Nanobody design against a Streptosporangiaceae anti-sigma factor antagonist

Target, the anti-sigma factor antagonist: MVPPDDTAFEVVLGEPGECTVVHIHGAFDWVTSPPLKANVERLWDSLRGGCLVLDLGPMSFCDSTGVGTLIELLNGCRERGVRLVLAAPPAYLRGMLTTTGLIELFEVTETVEQALQGSAGGEAGAGHPSPSR

Starting binder, a 116-residue nanobody (VHH): EVQLQASGGGLVQAGGSLRLSCAASRSISSFIIMGWYRQAPGKQRELVASILSSGWTYYPDSVKGRFAISRDNAENTVYLQMNSLKPEDTAVYYCNTWLGRNLEFWGQGTQVTVSS

Folding the sequences together gives this model.
Amino acid sequence: MVPPDDTAFEVVLGEPGECTVVHIHGAFDWVTSPPLKANVERLWDSLRGGCLVLDLGPMSFCDSTGVGTLIELLNGCRERGVRLVLAAPPAYLRGMLTTTGLIELFEVTETVEQALQGSAGGEAGAGHPSPSR
Amino acid sequence: EVQLQASGGGLVQAGGSLRLSCAASRSISSFIIMGWYRQAPGKQRELVASILSSGWTYYPDSVKGRFAISRDNAENTVYLQMNSLKPEDTAVYYCNTWLGRNLEFWGQGTQVTVSS
């Protein structure tokens, strides 16, 4: 049993063309975001044509480094035709994303289940961040 | 505590340019997210530009192509270059940084007035 701490995350791989879910537990900050980014980067081939759901519900804390990592992952997903969804962001983070305008770059859902339902019909993101590239 | 000071505002004719400065009391190398915002009388404060320490920038459509945000780490300063100014750009301009949950800091504003 791995004791929970504020640096933990877990990856639940989907079948090809389905979503992979990353559950972020505890802190998502300057210490914990680089390992998460590296882990996702090793998954690019298995993610192609599917989606990446970042479950922010179990996250207790996020700093500006964590947000920077979200932007880098968004760019990586767009380059590879992978749909990125932020699920269940805590209110303070959703507020900051709204205030800075960054929210308009992300598809955001209230729950992981909503993110997974959105992918079942293809590229149905409400914000229409269609990969035109 | 972080202190931010915006300056460089003034009166300018439509079509003109201004450069705003936001000086920080501490090194900005630790400020991953900085931004410029504006508030016109009777309006809500709105984003003008965001910049990440990585060099990433974001602009709402109302200013995209006319405004450019940049940072100078050596001077602990973030700039907003405003070109092709319009009367609707008239507002008090503020800079800010968000460091994390409950750690958001705002500067005092600087007035920009664009006459037609």

The target site comprises the loop F61–D63, a helical stretch from S64 to N75, and a mostly helical stretch from Y92 to L105. In the starting binder, I32 and I33 of CDR1 and W98 of CDR3 gather around target S64, while R101 of CDR3 reaches target F61 and Y92. CDR2 spans the surface from target I71 to L105, and framework residues Y37 and L47 rest on target T99 and T100, respectively. Numbering is sequential along each chain and follows no antibody scheme.

All structures and binding effects here are computed predictions, not measurements. Each step makes one or more substitutions in the incumbent, the best design so far.

Step 1. In simulations of the complex, the Y58H+W98Y variant is predicted to bind far less favorably than the incumbent. Binder Y58 normally lies against target G101 and L105 and hydrogen-bonds to E104, while binder W98 covers target D63, S64, V67 and M96. With smaller rings at both positions, the nanobody cannot be placed reliably. Lost packing surface is a plausible cause, though neither substitution can be blamed alone. The starting design stays.

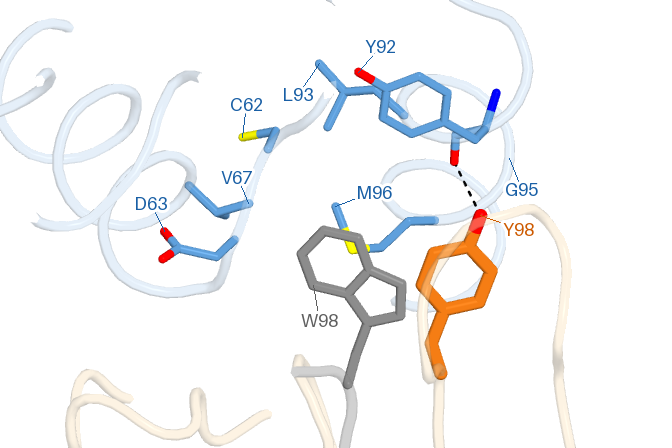
W98Y, with the old side chain in gray, the new one in orange, and target residues including D63, V67, Y92 and M96 in blue. In every panel, a dashed line is a polar contact in that particular model; the discussion ignores those that don't recur across predictions.

Step 2. With S50T+S54N, the predicted hold on the target tightens greatly. In CDR2, T50 keeps serine's hydrogen bond to the backbone of target T100 and also packs against that residue, presumably through its extra methyl group. Binder N54 grazes target I71 and N75, whereas binder S54 has no lasting contact. Elsewhere, binder L52 gains target L102 and binder R101 forms a backbone hydrogen bond with target C62, while binder W56 leaves target I71. The credit cannot be divided, and both substitutions carry forward.

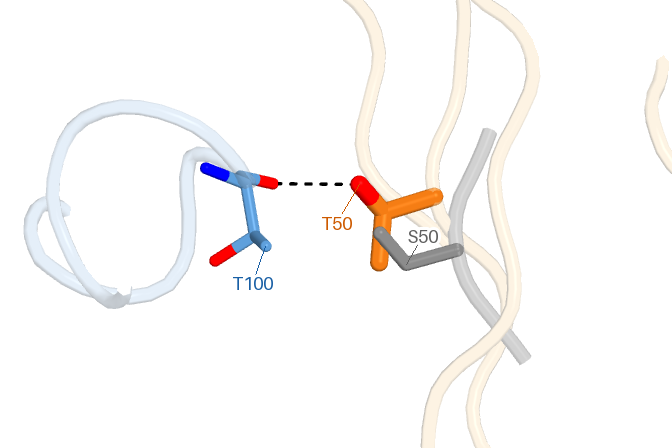
S50T beside target T100.

Step 3. The predicted affinity for R101P is improved. At this CDR3 position, arginine packs against target F61 and Y92 and hydrogen-bonds to the backbones of target S60 and C62. Proline gives up both bonds but keeps the packing. Its ring suits aromatic neighbors and restricts the backbone, which may hold the loop in a useful shape. P101 joins the incumbent.

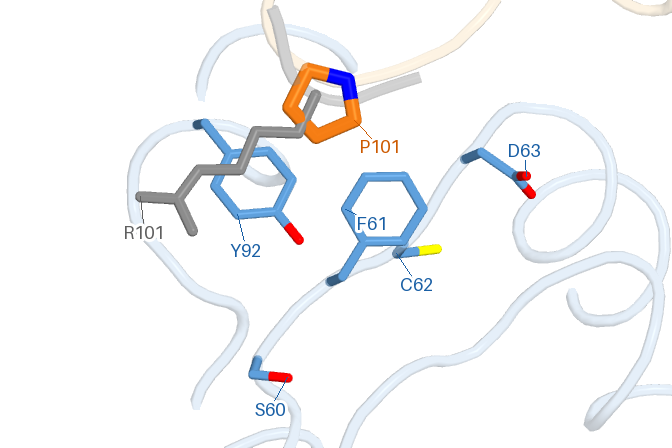
R101P with target S60, F61, C62 and Y92.

Step 4. W56R+W98Q gives a much worse predicted binder. In the incumbent, W56 of CDR2 now rests on target L102 and L105, and binder W98 still covers the target patch around V67 and M96. The variant has no dependable pose. Charged or polar side chains probably serve these nonpolar surfaces poorly, but their separate effects are unknown. Both substitutions are dropped.

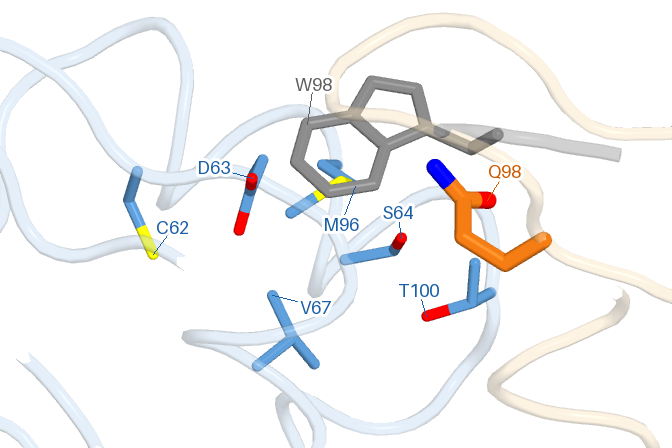
W98Q facing target D63, S64, V67 and M96.

Step 5. The I33E variant is predicted to bind far less favorably than the incumbent. Binder I33 sits among target V67, M96 and L102, all hydrophobic. Glutamate would bring a charge into this cluster with nothing there to balance it, which likely explains why no convincing complex emerges. I33 stays.

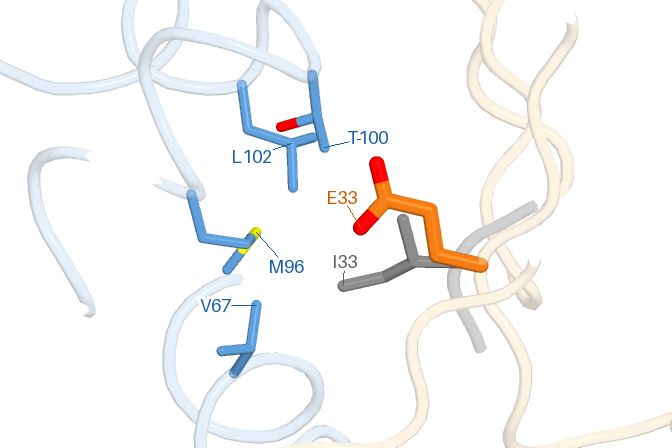
I33E, laid onto the earlier design's pose, among target V67, M96, T100 and L102.

Step 6. With W56Y, the computed hold on the target is essentially unchanged. Tyrosine lies against target L102 and L105 just as tryptophan does, suggesting that the larger ring system adds little at this CDR2 position. The incumbent keeps W56.

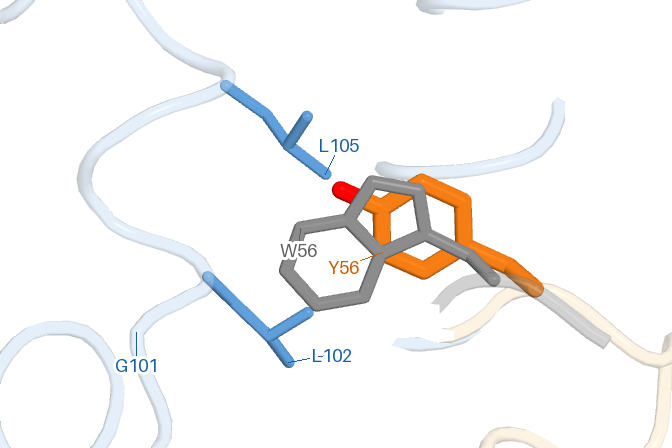
W56Y next to target G101, L102 and L105.

Step 7. Expected affinity for F31S+I33L is severely compromised. Neither phenylalanine nor serine at binder position 31 makes a consistent contact. At binder position 33, leucine keeps target M96 and L102 but trades V67 for T100. Isoleucine's branching may fit the cluster better, or F31 may support the shape of CDR1 without touching the target. The step cannot separate these explanations, and neither substitution is kept.

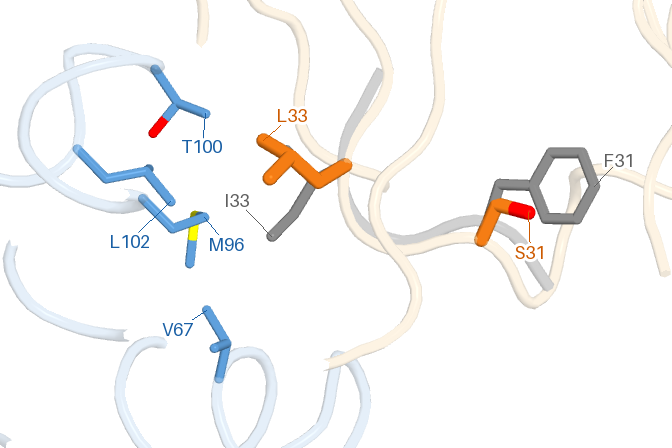
F31S+I33L with target V67, M96, T100 and L102.

Step 8. P101I yields a worse binder in the prediction. Isoleucine retains the packing against target F61 and Y92 and restores the backbone hydrogen bond with target C62. Arginine also makes that bond, and both trail proline, so loop restraint appears to be worth more here than the bond. P101 remains.

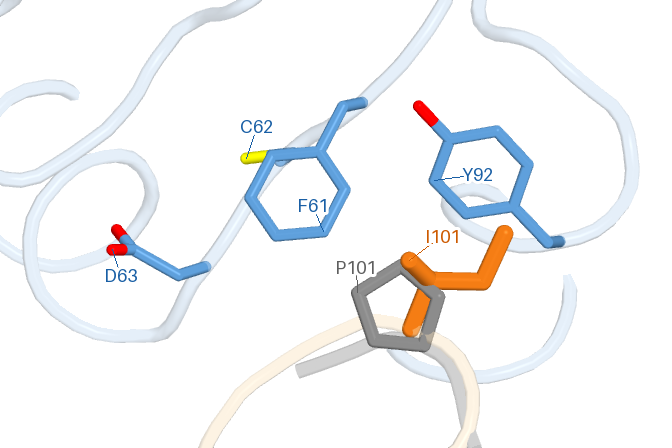
P101I beside target F61, C62, D63 and Y92.

Step 9. In the simulated complex, the L52F variant is predicted to bind less favorably than the incumbent. Phenylalanine meets target I71 and L102, as leucine does at this CDR2 position, but its neighbors rearrange. Binder I33 and W56 both lose target L102, picking up target T100 and I71, respectively. The bulkier ring may crowd them, at a cost that a new hydrogen bond from binder Y37 to the target T99 backbone does not repay. L52 is retained.

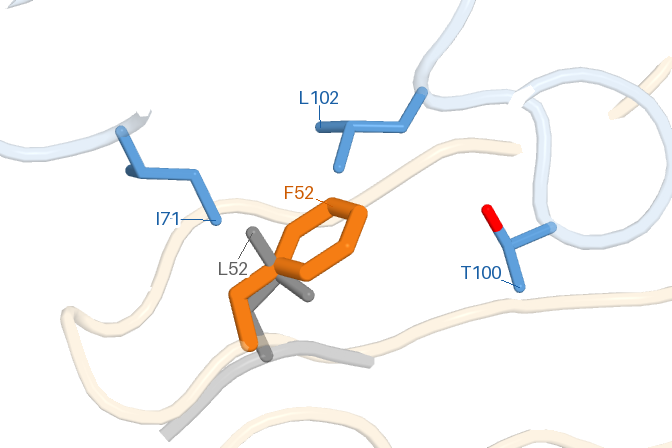
L52F against target I71, T100 and L102.

Step 10. With W56M+Y58V, the binder's predicted grip tightens. Binder position 56 moves from target L102 and L105 to I71, while binder position 58 keeps target G101 and lets go of E104. Binder Y37 also gains packing against target T99, and binder T50 against target L102. Replacing two aromatics with smaller nonpolar side chains may let CDR2 and the adjoining framework settle more snugly. The pair enters the incumbent together, with their individual shares unknown.

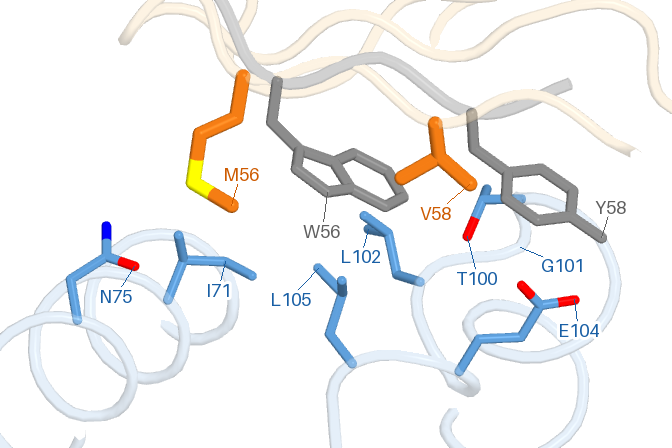
W56M+Y58V with target I71, G101, L102, E104 and L105.

Step 11. Computed affinity for I32N is compromised. In CDR1, I32 lies across target S64 and T65. Asparagine stays against target S64 and hydrogen-bonds to its backbone, but loses T65. Although both target residues are polar, nonpolar coverage seems more useful than the added bond, perhaps because an amide must shed water to form it. I32 stays.

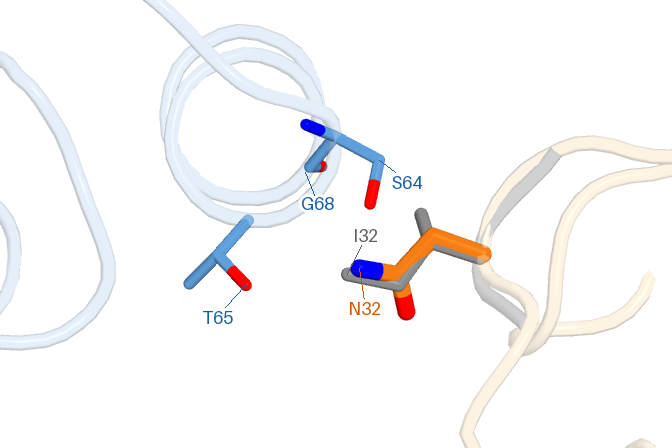
I32N near target S64, T65 and G68.

Step 12. V58Y+W98I is predicted to make a worse binder. Tyrosine at binder position 58 regains target E104. Isoleucine at binder position 98 reaches only target M96, giving up D63, S64 and V67, and binder I33 slips from target M96 and L102 toward S64 and T100. Losing tryptophan's broad face is a reasonable explanation, but the returning tyrosine may contribute. The incumbent stands.

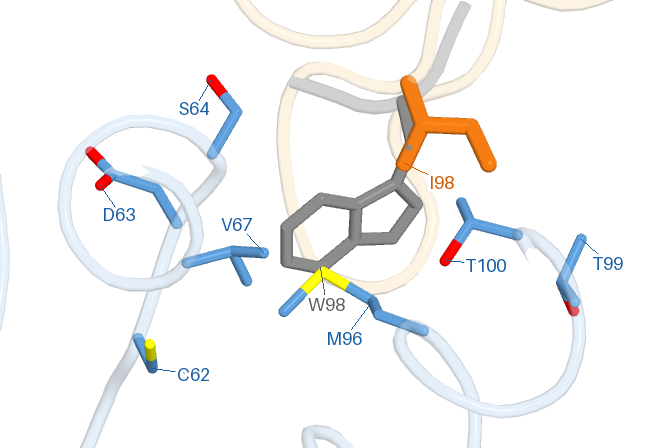
W98I with target D63, S64, V67 and M96.

Step 13. From simulations, the L99R variant is expected to bind about as favorably as the incumbent. This CDR3 position hydrogen-bonds to target S64 through its own backbone, and arginine preserves that arrangement. A contact made by the main chain would explain why such a different side chain is tolerated. L99 is kept.

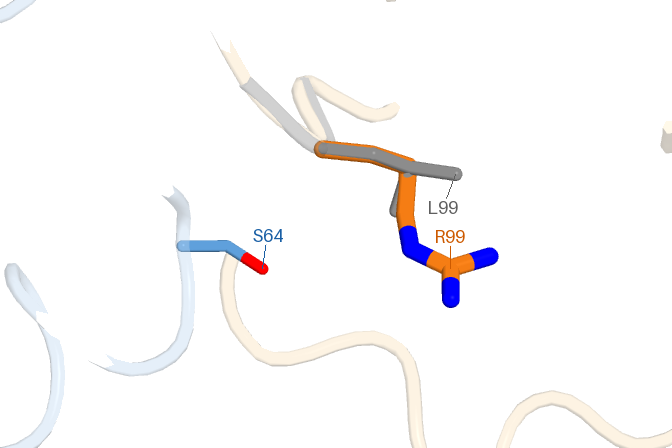
L99R beside target S64.

Step 14. With V58P, the modelled hold on the target loosens. Valine sits against target G101, whereas proline only skims T100, G101 and L102. Binder I33 and T50 both lose target L102 as well. Proline lacks a backbone NH and may distort this end of CDR2, disturbing the packing nearby. V58 remains.

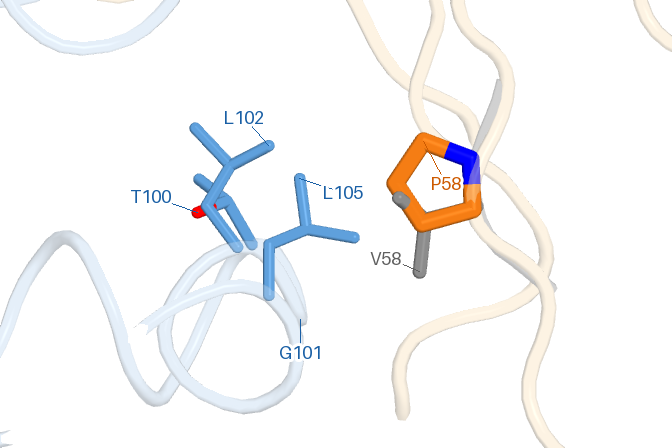
V58P near target T100, G101, L102 and L105.

Step 15. Predicted affinity for I32R is sharply reduced. Arginine keeps isoleucine's contacts with target S64 and T65, adds G68 and forms a salt bridge with E72. However, the binder shifts on the target: its I33 leaves target M96 and L102, and its Y37 no longer packs against target T99. The salt bridge appears to come at the expense of more valuable hydrophobic packing, and the substitution is discarded.

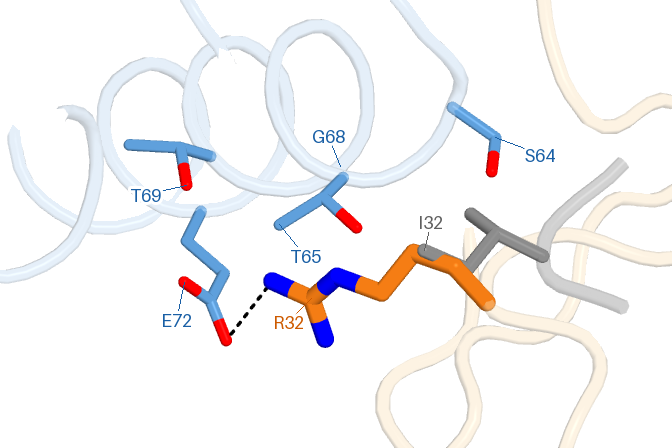
I32R with target S64, T65, G68 and E72.

Step 16. I32V+V58Y makes a far worse binder by computation. The shorter valine in CDR1 keeps target S64 but misses T65. Tyrosine in CDR2 adds target E104 to the G101 contact, while binder T50 loses target L102. The missing T65 contact echoes step 11 and the tyrosine echoes step 12, so either substitution or both could be responsible. Neither carries forward.

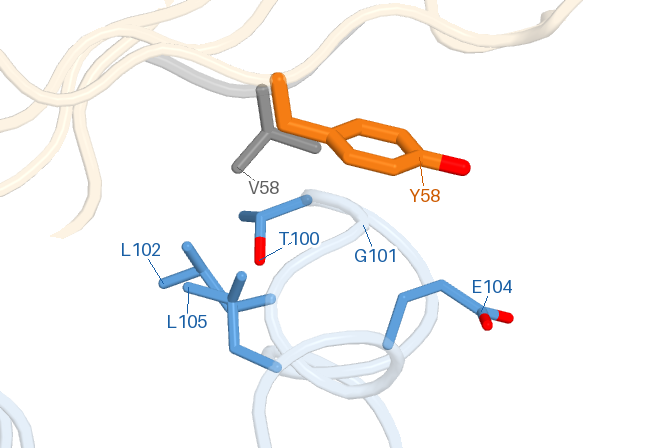
V58Y beside target G101, L102 and E104.

Step 17. In the modelled complex, the G100T variant is predicted to bind less favorably than the incumbent. Glycine in CDR3 only brushes target C62, D63 and S64. Threonine packs against target F61 and D63, but binder W98 moves off target D63, S64 and V67 and onto T99 and T100. Glycine's small size or backbone freedom probably lets the tryptophan take its usual seat. Binder G100 stays.

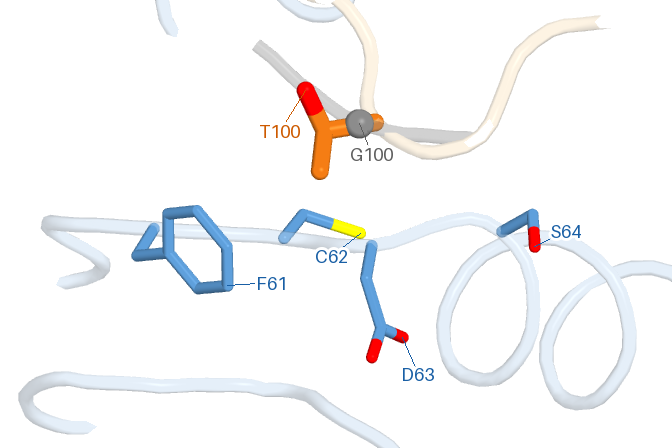
G100T with target F61, C62, D63 and S64.

The best design overall is the incumbent from step 10, carrying S50T+S54N+W56M+Y58V+R101P. It is predicted to bind far better than the starting design, and its interface is modelled with confidence.

Final sequence: EVQLQASGGGLVQAGGSLRLSCAASRSISSFIIMGWYRQAPGKQRELVATILSNGMTVYPDSVKGRFAISRDNAENTVYLQMNSLKPEDTAVYYCNTWLGPNLEFWGQGTQVTVSS

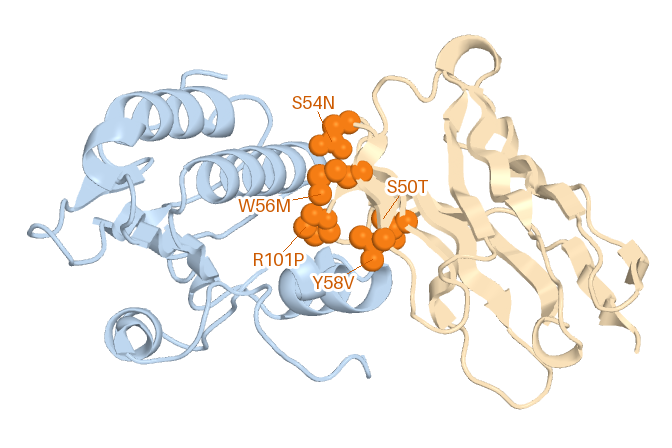
The whole final complex, with the target in pale blue, the binder in pale orange and the side chains that differ from the start as orange spheres.

For this target, the predictions favor closely fitted nonpolar side chains over its V67, I71, M96 and L102. On the binder, that means isoleucine at 33, leucine at 52 and a broad tryptophan at 98, although W98 is only ever replaced alongside another residue. Binder I32 extends the coverage to target S64 and T65, and framework Y37 and L47 cover target T99 and T100.

In CDR2, the predictions favor T50 with N54, and the smaller nonpolar M56 with V58 over the original aromatics, each supported only as a pair. In CDR3 they favor glycine at 100 and a rigid proline at 101, the latter against target F61 and Y92. Binder position 99 works through its backbone and accepts leucine or arginine.

The predictions argue against a charge at binder position 33, asparagine or arginine at 32, extra bulk at 52 or 100, and proline at 58. An added hydrogen bond or salt bridge is not expected to help here when it costs existing packing.